# Reshaping a minibinder against a Paenibacillus recombinase

The target was a resolvase/invertase-type recombinase catalytic domain-containing protein from an unclassified Paenibacillus, possibly just one domain of it: MRCGYIKAKNLREIDGFKSSGQYDKLYVDLIDSQGKTKDRELKRLFAEASKGDTLVIKSFDSACNSSSELCSFLETCKEKGLLLASGDEVEAERLLLDEGYEILRFVTDFVQAKDKVKVKKLGRPQLSYPDNFWQVYLKFRQYEGTGINSHQASEELGININTFYKLVREFEL

The starting binder was a 68-residue, three-helix design: GLSPREARARAELRGLKEFLEEVQERAEEGEISEDESREAALERMAEMAEESDSVILKMILNFILSQQ

Predicted complex (target, then binder):
């Protein structure tokens, strides 16, 4: 099974990922302007995936926020027996099988051991997507199911309607 | 078995590990500084990212380099 995963800040990134390849299932985590997300869909992907499934990503910038996240991501892929592919590639690579992951872990640890710890600087106050925003958005725009109006969408998300419209505007930019 | 592309990528990874082990040994012996060992590692990774035909290996290396 080909499982696509993307951390995306807007609809354009999601649409680009969807059109670049074929997926049996697509998992999307939405991120704010600071790159933050709860990784709810990534956790669901790892819980649902089976050994031999292919995990498809666009890039590690779209899947991870740090080298530490990269290591955790690759370790989980190895533990689950997942193959990795780029959205632009038909064939999955077995890079993580056997000694491959251990070498990548050594390389990553080597570089990290020589770096200073960096503190991420917070920007201006940010609008955050609710956890289920993507699923509700699909219903709102009638991409999935029979559709819902903005009042129903804002109620399902637990936010006021003005906030909902602001989120939609930001998401669609 | 591995495809030819996968086999080359695996060999590239083994070569990188051996290179880093050598660089670490030289740093431990005082032949080079820790900063020099880090720069050598990053330079080798950049070369591999440019030369490898493994898409996944290139993506991993470029991501690690971007975090520096």
């Amino acid at each position: 099974m080909r499982c696509g995963y993307i951390k995306a800040k807007n609809l354009r990134e999601i649409d680009g990922f969807k059109s670049s390849g074929q997926y049996d299932k697509l998992y999307v985590d939405l991120i704010d302007s600071q790159g933050k997300t709860k990784d709810r869909e990534l956790k669901r992907l790892f819980a649902e995936a089976s050994k031999g499934d292919t995990l498809v990503i666009k890039s590690f910038d779209s899947a991870c926020n740090s080298s530490s996240e990269l290591c955790s991501f690759l370790e989980t892929c190895k533990e689950k027996g997942l193959l990795l592919a780029s959205g632009d590639e038909v064939e999955a690579e077995r890079l993580l099988l056997d000694e491959g992951y251990e070498i990548l872990r050594f390389v990553t640890d080597f570089v990290q051991a020589k770096d200073k710890v960096k503190v991420k600087k917070l920007g201006r106050p940010q609008l955050s997507y609710p956890d289920n925003f993507w699923q509700v958005y699909l219903k709102f725009r009638q991409y999935e199911g029979t559709g819902i109006n903005s009042h129903q969408a804002s109620e399902e998300l637990g936010i006021n309607i003005n906030t909902f419209y602001k989120l939609v505007r930001e998401f669609e930019l | 078995g591995l495809s030819p592309r996968e086999a080359r990528a695996r060999a590239e990874l083994r070569g990188l590990k051996e290179f880093l082990e050598e660089v670490q040994e030289r740093a431990e012996e005082g032949e080079i500084s820790e900063d020099e060992s880090r720069e050598a590692a990053l330079e080798r990774m950049a070369e591999m990212a440019e030369e490898s035909d493994s898409v996944i290996l290139k993506m991993i290396l470029n991501f690690i380099l971007s975090q520096q």

Binder helix 1 lay along the target helix bearing E99, I103, L104, F106, V107 and F110, with helix 2 near F110 and V111. Helix 3 covered the target's F60, L70 and L84, while the binder's N-terminus met the stretch around the target's E93 and R94.

Every structure here was computed and every outcome inferred from those models, with nothing measured. Swapped residues are always the binder's, and the residues they contact are the target's.

## Step 1: L16F/I60V

L16 rested on V107, and I60 on F60, L74 and L104. Once both swaps were made, the predicted interaction was preserved, and the starting design remained the running best. The phenylalanine still met V107, while the shorter valine lost L74. These positions apparently allowed some latitude in hydrophobic size.

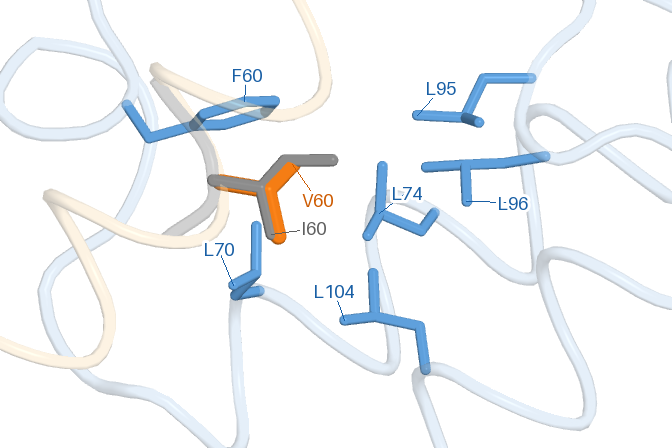
I60V beside target F60, L74 and L104, with the old side chain gray, the new one orange and target residues blue. These views use one predicted model apiece and draw its polar contacts as dashes; the discussion ignores those that don't recur across predictions.

## Step 2: E34F/I56L

E34 formed a salt bridge with K114, and I56 lay against L84, A85 and E93. Binding was predicted to get neither stronger nor weaker, so neither swap was kept. Binder F34 found no lasting partner, while L56 exchanged A85 for F60 and L95. Either both changes mattered little, or better packing offset the lost bridge.

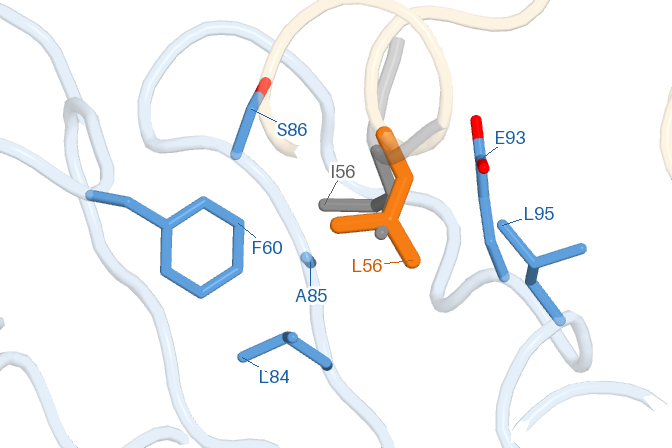
I56L among target F60, L84, E93 and L95.

## Step 3: R5K/R10M

R5 paired with E89 and E93. R10 bridged to D98, touched G100 and hydrogen-bonded to the backbone of R94, L95 and L97. The variant was predicted to be about as able to bind, and was set aside. K5 only grazed E91, and M10 settled against L95, E99 and G100, perhaps replacing polar contacts with comparable packing.

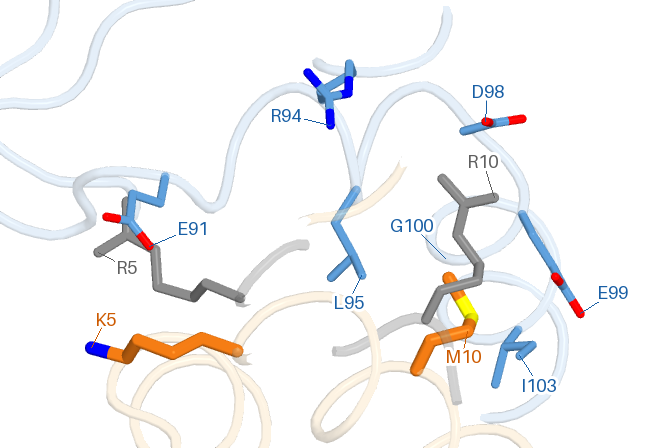
R10M and R5K near target E91, L95, E99 and G100.

## Step 4: L20V/I56L

L20 touched F106, V107 and F110, and I56 still sat on L84, A85 and E93. This variant was predicted to associate far more readily and became the running best. V20 kept the aromatic partners, binder V23 reached F110, and L56 again picked up F60 and L95. A smaller residue at 20 may have let helix 1 seat more closely. Step 2 makes L20V the tempting explanation, but E34F could have masked a benefit of I56L there.

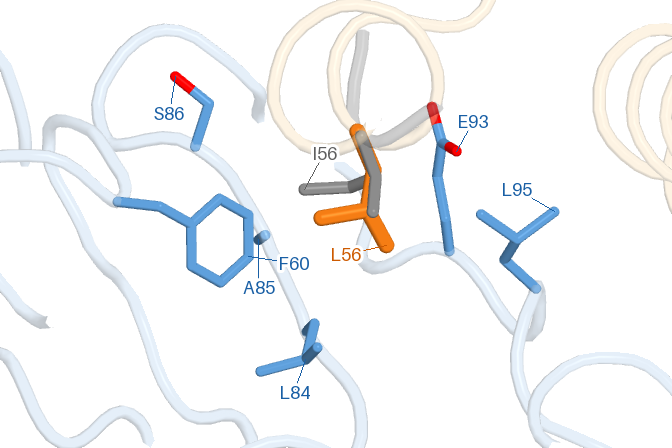
I56L with target F60, L84, A85 and L95.

## Step 5: S37M/I60K

S37 only brushed F110, whereas I60 nestled among F60, L74 and L104. The variant was predicted to perform far worse than the running best and was dropped. No reliable bound arrangement emerged, leaving no contacts to read. Burying a lysine among hydrocarbons should be costly, although S37M may have contributed.

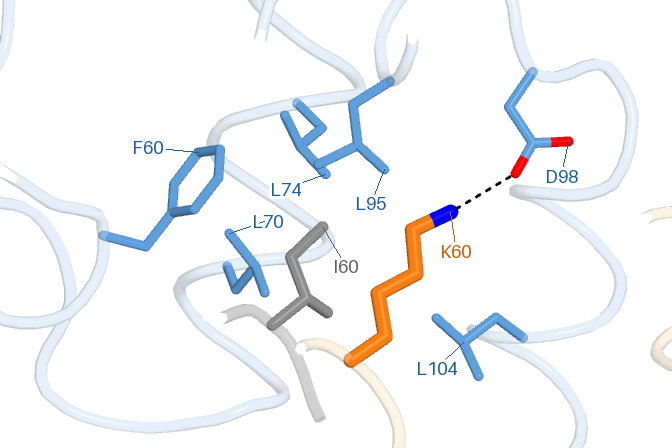
I60K shown with target F60, L70, L74 and L104.

## Step 6: G1E/S37M

G1 hydrogen-bonded to R94 through its backbone, and S37 lay at the edge of F110. With these swaps the modelled interaction was severely undermined, and both were discarded. E1 kept the backbone bond and M37 packed against F110, so the contacts do not explain the loss. S37M is suspect because step 5 also contained it, but it was never tried alone.

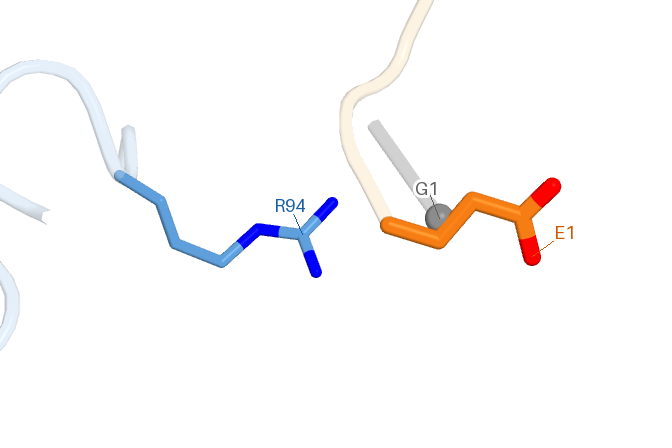
G1E next to target R94.

## Step 7: E21K/L42F

E21 leaned on F106 and L42 on V111. Binding was predicted to get much weaker, and the running best stood. Both replacements kept their partners, though binder Q68 lost a backbone hydrogen bond to K116. Charge reversal or the bulkier ring might be responsible, but the contacts give little guidance.

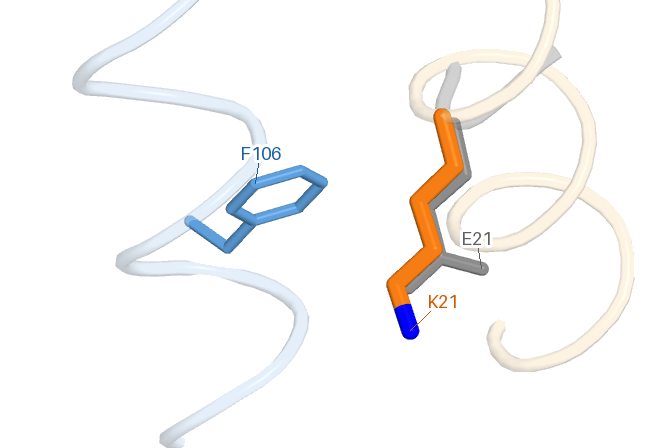
E21K beside target F106.

## Step 8: G1N/E6D

Both G1 and E6 hydrogen-bonded to R94, and E6 also formed a salt bridge with it. This binder was expected to be about as able to bind, and was not adopted. N1 made no persistent contact. D6 still bonded to the R94 backbone, but lost the bridge and approached the like-charged E93. Those interactions seemed dispensable here, as did Q68's bond to K116, which disappeared again.

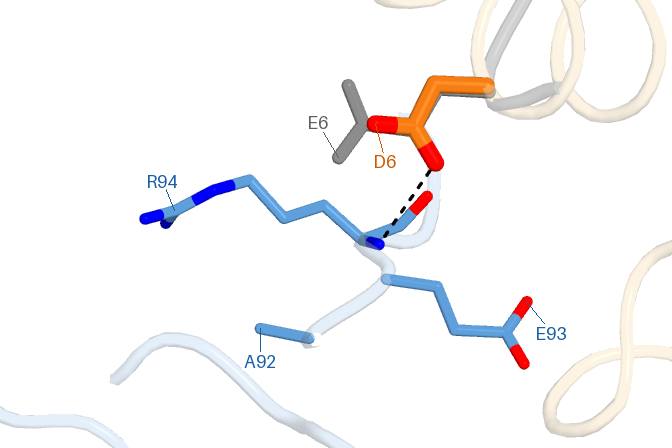
E6D near target A92, E93 and R94.

## Step 9: M59D

M59 lay across I57, S59, F60 and S86. The aspartate variant was predicted to associate more readily, and it became the running best. D59 stayed against S59 and F60 while hydrogen-bonding to S86 and the F60 backbone. As a lone swap, it earns the credit. The carboxylate probably satisfied polar groups that methionine had merely covered.

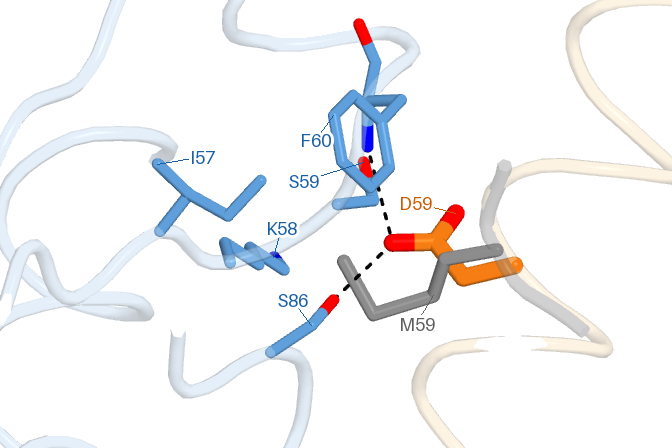
M59D with target S59, F60 and S86.

## Step 10: K17R/I60V

K17 lay along I103 and F106, while I60 now touched F60, L70, L74 and L104. In the models this variant outperformed the running best, and both swaps were carried forward. R17 kept its packing and added a salt bridge to E99, and V60 gave up only L74. Binder S3 and E6 also gained contacts around E91. The new bridge is a plausible cause, since I60V brought no evident gain in step 1, but neither swap was isolated.

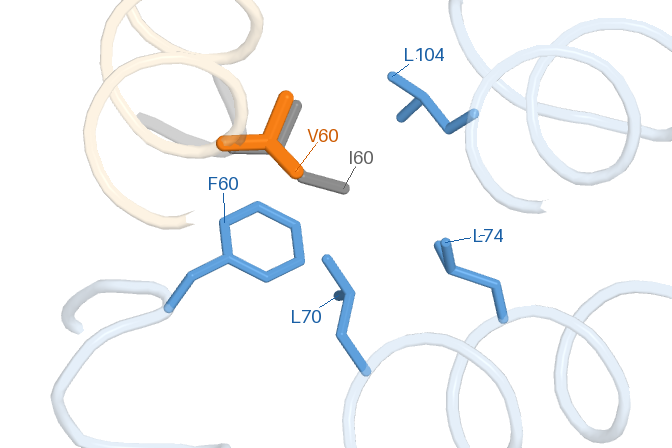
I60V among target F60, L70, L74 and L104.

## Step 11: L42I/M45S

L42 touched V111, and M45 spanned V107 and V111. After these swaps the predicted interaction was essentially preserved, leaving the running best unchanged. I42 held on to V111, while S45 scarcely reached V107. The methionine's packing may have been expendable, or offset by binder R10 and L56 settling onto L95.

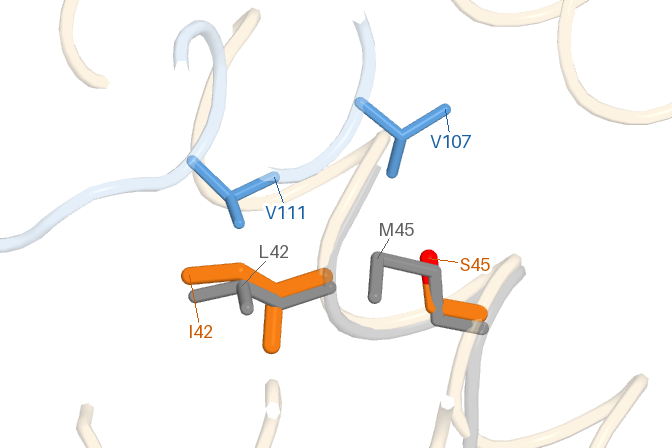
M45S and L42I opposite target V107 and V111.

## Step 12: S3E/V60T

S3 hydrogen-bonded to the E91 backbone, and V60 sat against F60, L70 and L104. The predicted effect was that binding got weaker, so neither swap survived. E3 had no stable partner, and binder E6 slipped from E91 and A92 toward E93. T60 exchanged L70 for L96. Extra negative charge near an acidic loop could explain the decline, as could a hydroxyl in a greasy pocket.

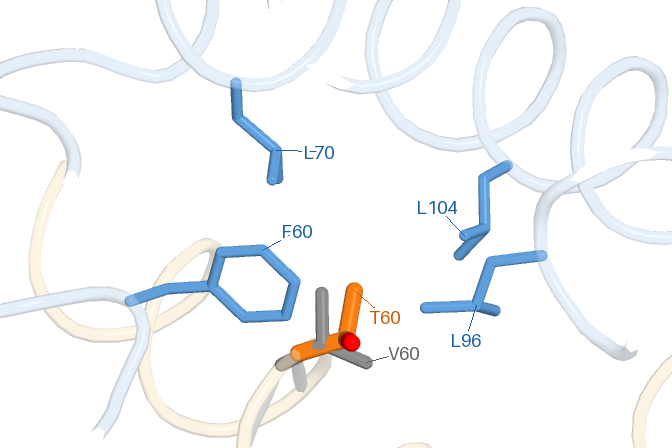
V60T with target F60, L70, L96 and L104.

## Step 13: E6D/L56Q

By now E6 packed along E91, A92, R94 and L95, bonding to the backbone of E93 and R94, while L56 touched L96. The variant was predicted to be far less able to bind and was rejected. It could not be placed on the target with confidence. E6D had been tolerated in step 8, which points toward the polar glutamine, although E6 had since acquired further contacts.

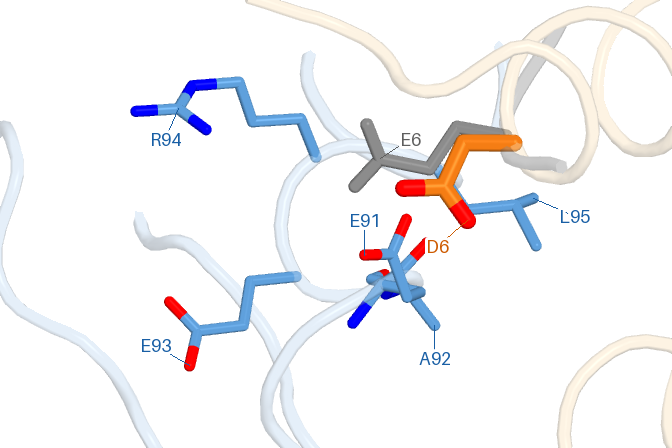
E6D, with the variant laid onto the earlier design's pose, near target E91, E93 and R94.

## Step 14: R5Q/Q24H

R5 no longer had a regular partner, and Q24 rested on F110. The variant was expected to associate about as readily as the running best, which was retained. Q5 skimmed E91 and H24 stayed on F110, suggesting that both positions were fairly permissive.

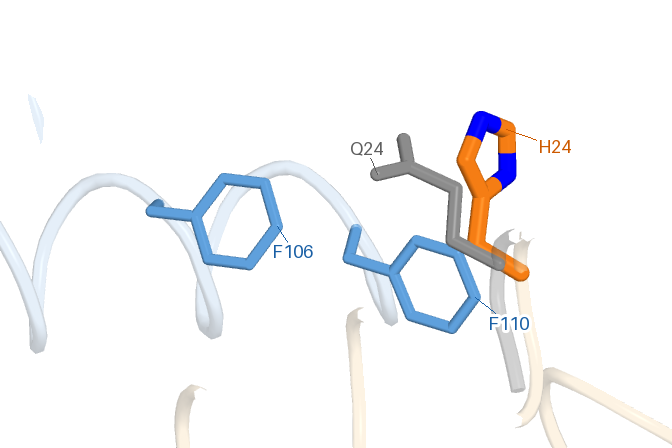
Q24H beside target F106 and F110.

## Step 15: L13V/Q68T

L13 contacted I103 and L104, while Q68 lay on V111 and bonded through its backbone to K116. The variant's predicted performance was far worse, and it was not kept. V13 lost L104, T68 barely reached V111 and Q112, and the binder's N-terminal contacts shifted from E91 toward E93. Shortening both side chains may have loosened the fit. Yet the L104 and K116 contacts had each vanished harmlessly before, in steps 3 and 8, so neither loss alone is a convincing cause.

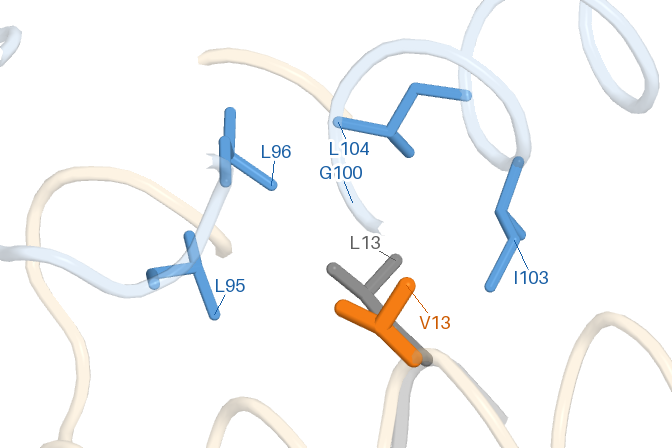
L13V near target I103 and L104.

## The final design

The overall best came from step 10, carrying K17R/L20V/I56L/M59D/I60V: GLSPREARARAELRGLREFVEEVQERAEEGEISEDESREAALERMAEMAEESDSVLLKDVLNFILSQQ

Its interface was confidently modelled, and its predicted binding far exceeded that of the start.

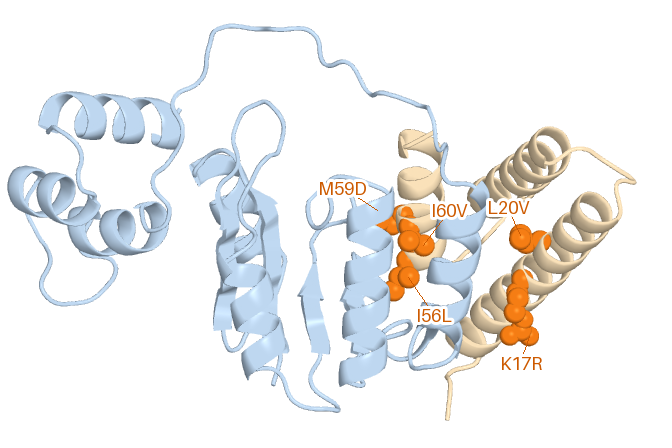
The final complex, with the target pale blue, the binder pale orange and side chains that differ from the start as orange spheres.

## What this target wants from a binder

The predictions favor a hydrophobic face along the target's I103, L104, F106, V107 and F110, supplied by binder L13, L16, a compact V20 and V23. On helix 3, they favor leucine at 56 near the target's L96, and valine or isoleucine at 60, with F63 alongside, over the target's F60 and L70.

Polar groups were favored where they had partners. The clearest case was binder D59, bonding to the target's S86 and F60 backbone. Binder R17 joined R10 and R14 at the target's E99, while binder E6 held the backbone around R94.

The models argue against polar or charged residues at binder positions 56 and 60, and against methionine at 37. G1E, S3E, E21K/L42F and L13V/Q68T also deserve caution. All these warnings come from paired swaps, so the blame within each pair remains uncertain.